# Fitting a nanobody to a Fibrobacter acyl-ACP thioesterase

This site on an acyl-ACP thioesterase from an unclassified Fibrobacter mixes greasy side chains with polar loops. A binder must cover the former without stranding the latter's hydrogen-bonding groups away from water. All structures and outcomes here are model predictions, so experiments might tell a different story.

Target sequence: MEQGITTKDFEIRFSDCDHHSRLKLSNLFLFMEETAIADAEANGFGLWKMMKAGYTTVITRIKIRILHQPVWGEKISISTWAKDFYKDKVVLKDYSIVDSQGHSIAQATSSWLLVNMKTGKSENPANSPYPIPLFAGKNALPEMMDILSPEIEPRVLRTEQAHYSDLDMNNHVNHCRYVDWVMDSLDADEVKSRRIRSIQMNFISQVPLGGNVAIVRFKNTNHHAYIFGMNEDDMQAAQTAGGLLATGNAQPPRCHFQARIGFAD

Starting nanobody: QVQLVETGGGLVQAGGSLRLSCATSGFLNSLNVAGWYRQAPGKERELVASILTPLAIYYADSVKGRFTISRDNAKNTISLEMNSLKPDDTAVYYCNINNIEDDRLTNWGQGTQVTVSS

Structure prediction before any mutation:
Amino acid sequence: MEQGITTKDFEIRFSDCDHHSRLKLSNLFLFMEETAIADAEANGFGLWKMMKAGYTTVITRIKIRILHQPVWGEKISISTWAKDFYKDKVVLKDYSIVDSQGHSIAQATSSWLLVNMKTGKSENPANSPYPIPLFAGKNALPEMMDILSPEIEPRVLRTEQAHYSDLDMNNHVNHCRYVDWVMDSLDADEVKSRRIRSIQMNFISQVPLGGNVAIVRFKNTNHHAYIFGMNEDDMQAAQTAGGLLATGNAQPPRCHFQARIGFAD
Amino acid sequence: QVQLVETGGGLVQAGGSLRLSCATSGFLNSLNVAGWYRQAPGKERELVASILTPLAIYYADSVKGRFTISRDNAKNTISLEMNSLKPDDTAVYYCNINNIEDDRLTNWGQGTQVTVSS
């Protein structure tokens, strides 16, 4: 079996762009996802082959550092590879995004779990039924991706409802669609006047068709915005039960995703 | 600690159908593999079906094509629809949840009896 680093080329189409002619960041995440899928296929551990063996993979987190947001008509190349089997459990998969001249546009890292469906437990990636090529020492983004716990008071901005067009082949909201909801939570001046330097997304639980998600924004620090997607029904139940203090033996509201936006100065 | 309660067991004739349901006291999310296991007298507990997402479902060969697992995270329920039941399907059926980020977080129900008469 031939194993190597997978590269996919993309042309930034009119339909990929926002009203400033810049590639929508949700579509950049989609291109990275497509590249990761192509890499798995090319290296013999593609989705269907793994599922037939009783295994699947789950992306849990992704972080991107953005040097230049592509615009309509640009061509980009995305390369991806597994850089580490962190603590014999987490596949760390990195991405390098370059323009047509080879200049760096962005770097990313992601974390994945290999799930053995026969046991219901995560598996050491080294024990994968089909080898996952490891490129130790090849880092695009050497940063760690922690669970986000902002200490600043949250505010509910709005409720989003999952509609037909939000769903992917897995019959729930495509994780990349959360990036659209996050970008919709920024002020017009933040989108227009501030440069987005980085995005971290933590994927916690799925949103089915018709699911309601409360978009919660924590007060910014100077450099970061924190935007979480919370289960709306759970949020309302917590408020009805006497607000956040109704937390005795009750579970906290379900979180669907956590996002941190880093702004450049 | 999450509590799991199975319902829907009972006595059914061969060729019949049953639907098992598992109610959880905790929230289900995409980091939990939900499963149904069964144990016949004198036998080891065996996996029947497991589900993480609608695209990540596993069935034991003995039930493939006859059983369907599903989950409803909003209602905190896991279901097993069993069709074309055979006497060999007679067992206590257990609901299970495993957290994929922490292998030590495993929860089991008390079980529900399914008896298939010939």

Numbering runs sequentially along each chain, with no antibody scheme. Each candidate alters the working design, the best so far, and is compared with it. CDR1, CDR2 and CDR3 are the nanobody's binding loops.

## 1. Candidate G26->E + L52->A

Q: What happens with G26->E in CDR1 and L52->A in CDR2?

A: The predicted effect is strongly negative. Position 26 merely grazes the target either way. Leucine 52 rests against the target's V58 and M117, whereas alanine reaches only M117. Lost hydrophobic cover may matter, but neither change is tested alone. The starting nanobody remains the working design.

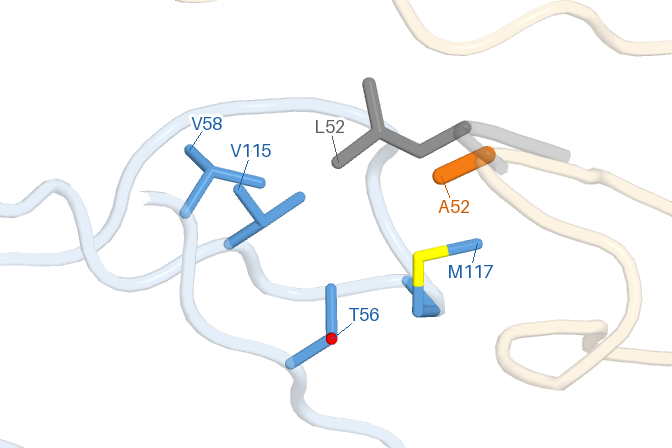
L52->A near target T56, V58, V115 and M117, with the old side chain gray, the new one orange and target residues blue. In every panel, a dashed line is a polar contact in that particular model; a bond that most other predictions lack is treated as absent in the text.

## 2. Candidate S30->G

Q: How does S30->G in CDR1 fare?

A: It is predicted to boost binding. Serine hydrogen-bonds to the backbone of target I204 and touches Q206. Glycine only brushes I204 and S205, while the binder's L31 now meets Q206. Perhaps a flexible residue with no side chain lets the loop settle better. This becomes the working design.

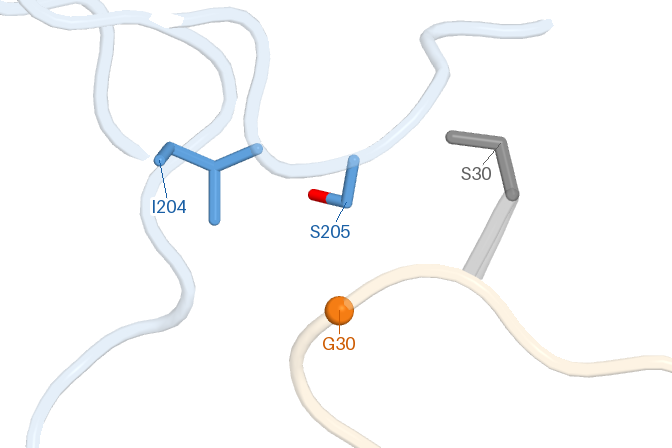
S30->G beside target I204 and S205, with the old binder overlaid on the new pose.

## 3. Candidate A56->S

Q: What comes of adding a hydroxyl to CDR2 with A56->S?

A: Predicted binding is essentially unchanged. Serine keeps alanine's contact with the target's T56 and adds a hydrogen bond to it, which may only repay the cost of taking the hydroxyl out of water. Alanine stays.

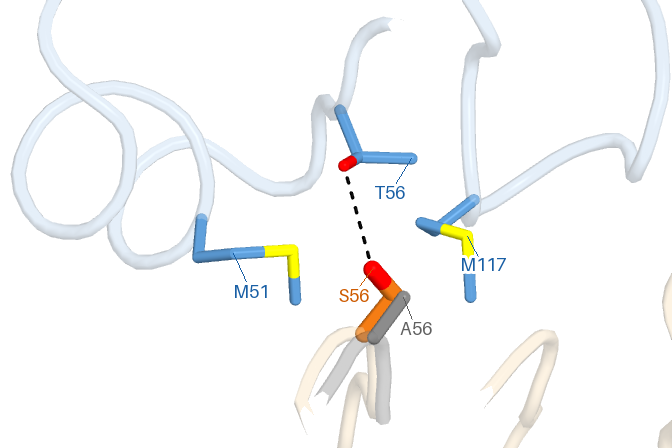
A56->S with target M51, T56 and M117.

## 4. Candidate S50->G

Q: What does S50->G do in CDR2?

A: This change is predicted to diminish binding sharply. Serine lies against target M117 and hydrogen-bonds to its backbone, while glycine hardly reaches it. The binder's N98 also loses its bond to the backbone of target T119. The hydroxyl probably helps anchor this target loop, and serine is retained.

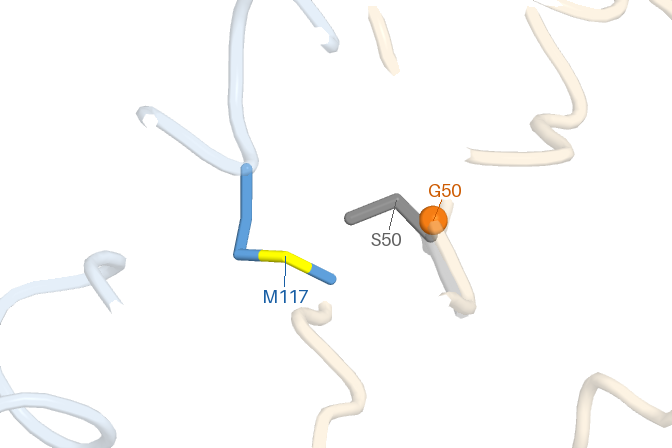
S50->G next to target M117.

## 5. Candidate G30->I

Q: How does G30->I, a branched side chain in CDR1, perform?

A: The predicted effect is negative. Where glycine skims the surface, isoleucine presses against target V58 and F203 through Q206, but the binder's L31 loses Q206. The added contact may come at the expense of the loop's preferred shape. The working design keeps glycine.

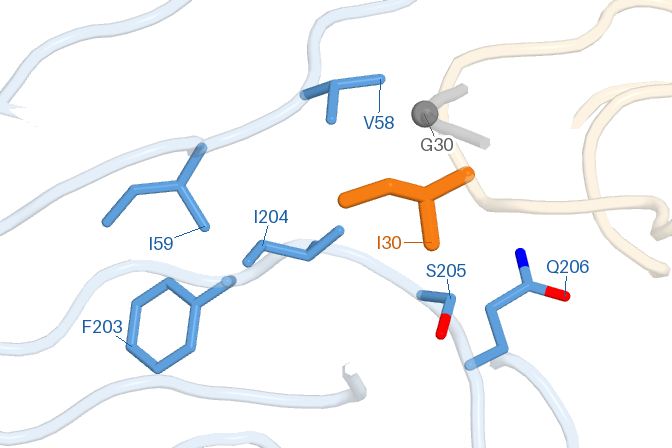
G30->I among target V58, I59 and F203 through Q206, with the old binder overlaid on the new pose.

## 6. Candidate F27->Q + L31->I

Q: What follows from F27->Q + L31->I, both in CDR1?

A: Together they are predicted to boost binding. Phenylalanine lies against target D234 and R254. Glutamine keeps R254, touches Q251 and hydrogen-bonds to D234 and the P252 backbone. At 31, leucine's contact with target Q206 gives way to light touches on V58 and I204 through Q206. An amide plausibly suits the polar patch around D234, but credit belongs to the pair. Both changes join the working design.

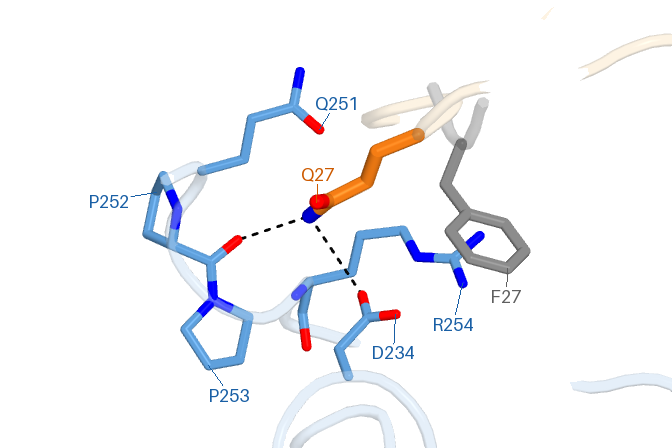
F27->Q with target D234 and Q251 through R254.

## 7. Candidate L55->V

Q: Does L55->V in CDR2 make a difference?

A: The predicted effect is neutral. Valine preserves leucine's contacts with target M169 and N170 and adds W48, so either hydrophobic side chain seems adequate. Leucine remains.

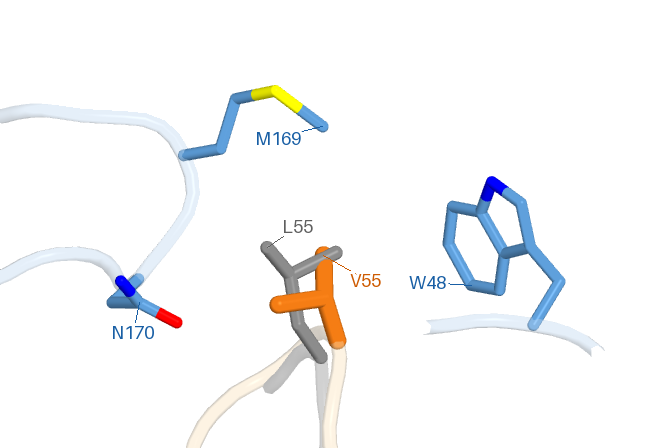
L55->V near target W48, M169 and N170.

## 8. Candidate G30->N

Q: What about placing an amide in CDR1 with G30->N?

A: Predicted binding falls steeply. Asparagine leans on target S205, which glycine only skims. Meanwhile, the binder's Q27 and Y37 lose hydrogen bonds to the backbones of target P252 and K118, respectively. A side chain here may shift the wider fit, though size alone cannot explain why asparagine costs more than isoleucine. Glycine stays.

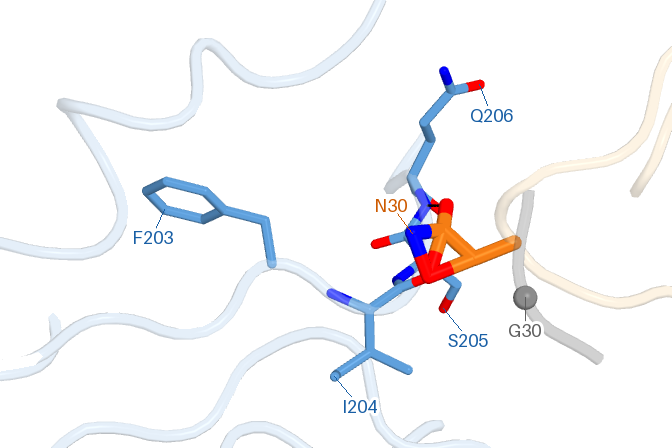
G30->N alongside target F203 through Q206.

## 9. Candidate P54->A

Q: What is the result of P54->A in CDR2?

A: Predicted binding holds about level. Proline sits against target N171, whereas alanine contacts N170 and forms a backbone-to-backbone hydrogen bond with it. That gain may offset the loss of proline's rigidity. The change is not adopted.

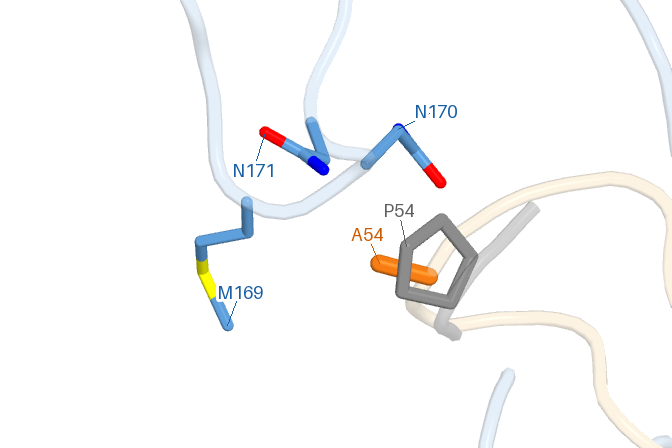
P54->A beside target M169, N170 and N171.

## 10. Candidate Y58->R + I100->E

Q: How do Y58->R in CDR2 and I100->E in CDR3 fare together?

A: The predicted effect is severely negative, and the candidate cannot be placed reliably on the target. In the working design, tyrosine covers target G54, M117 and K118, and isoleucine nestles against V58, L113 and V115. Burying charges there would probably be costly, but the new contacts are unknown and the blame cannot be divided. Both changes are dropped.

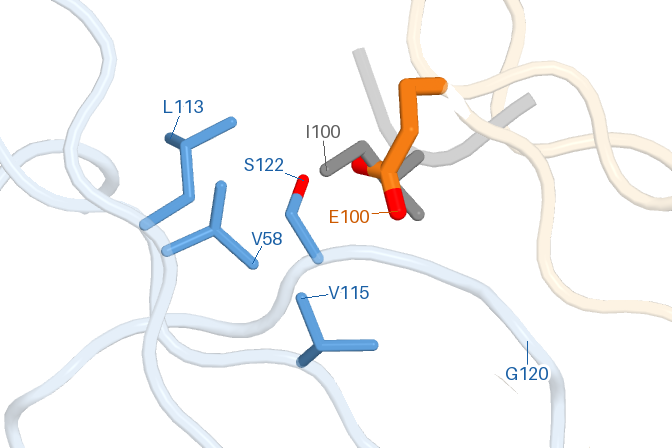
I100->E near target V58, L113, V115, G120 and S122, with the variant overlaid on the earlier design's pose.

## 11. Candidate D103->E

Q: What does lengthening a CDR3 acid with D103->E do?

A: It leaves predicted binding much the same. Aspartate grazes target K121 and S122, while glutamate rests against K121. This contact seems peripheral, and aspartate is kept.

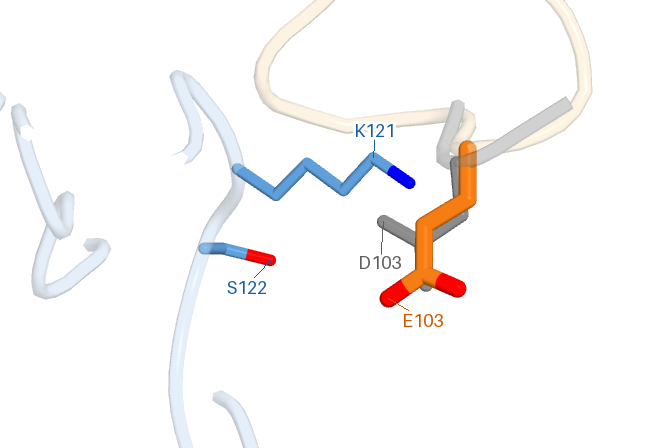
D103->E with target K121 and S122.

## 12. Candidate I100->Y

Q: How does I100->Y in CDR3 turn out?

A: It is predicted to diminish binding greatly. Tyrosine still contacts target V58, L113 and V115 and adds K121, but isoleucine's backbone hydrogen bonds to target S122 disappear. This patch appears to suit a compact, nonpolar side chain that lets the backbones pair. Isoleucine stays.

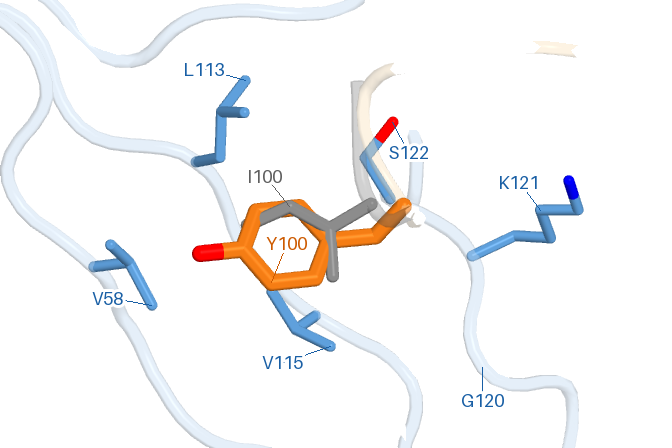
I100->Y among target V58, L113, V115 and G120 through S122.

## 13. Candidate Q27->F + T53->N

Q: What happens with Q27->F in CDR1 and T53->N in CDR2?

A: No clear change in binding is predicted. Phenylalanine gives up glutamine's hydrogen bonds and only brushes target R254. Asparagine, like threonine, touches and hydrogen-bonds to target N170. The contacts do not explain the tie, which cautions against crediting Q27 alone in candidate 6. The working design stands.

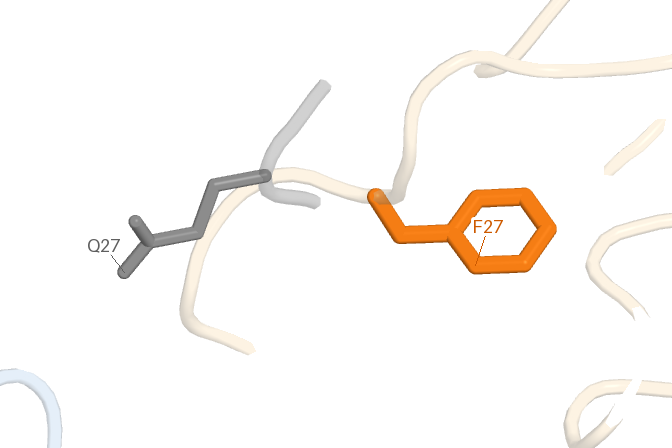
Q27->F with the old binder overlaid on the new pose and no target residue close enough to draw.

## 14. Candidate I31->N

Q: What does I31->N bring to CDR1?

A: The predicted effect is negative. Isoleucine's light contacts around target V58 and I204 are exchanged for a hydrogen bond to the I204 backbone. The binder's D103 gains a salt bridge to target K89, but its V33 loses target M117. Nonpolar bulk at 31 may help support the loop. Isoleucine is retained.

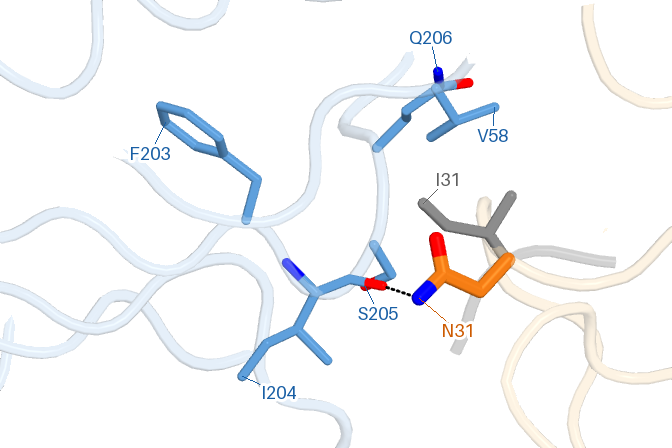
I31->N near target V58 and F203 through Q206.

## The final design

Candidate 6 is best overall. It carries F27->Q + S30->G + L31->I and is predicted to bind far better than the start, with a confidently modelled interface.

Final nanobody: QVQLVETGGGLVQAGGSLRLSCATSGQLNGINVAGWYRQAPGKERELVASILTPLAIYYADSVKGRFTISRDNAKNTISLEMNSLKPDDTAVYYCNINNIEDDRLTNWGQGTQVTVSS

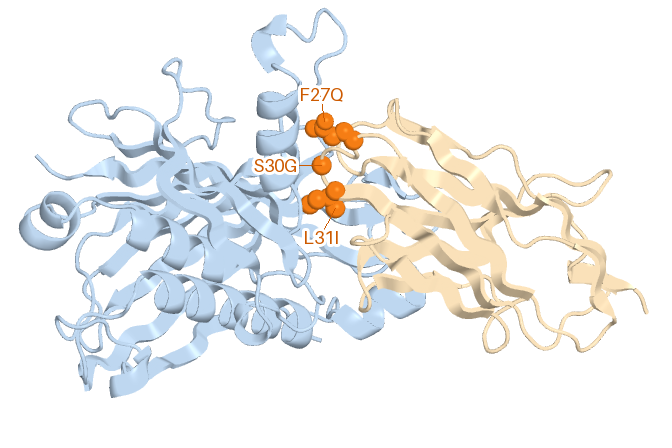
The final complex, with the target pale blue, the binder pale orange and side chains that differ from the start as orange spheres.

## What this target wants

The predictions favor a compact hydrophobic side chain at binder position 100, covering target V58, L113 and V115 while its backbone pairs with S122. They also favor serine at 50, bonded to the target's M117 backbone. The binder's L52 and Y58 cover M117 too, though each is changed only within a pair.

In CDR1, the predictions favor glycine at 30 and isoleucine over asparagine at 31. Glutamine at 27 fits the polar patch, but its own contribution is uncertain. Binder positions 53 through 56 and 103 tolerate the modest substitutions tried.

The predictions argue against side chains at 30, glycine at 50, tyrosine at 100 and the paired charges at 58 and 100. Extra contacts or hydrogen bonds alone do not reliably improve predicted binding.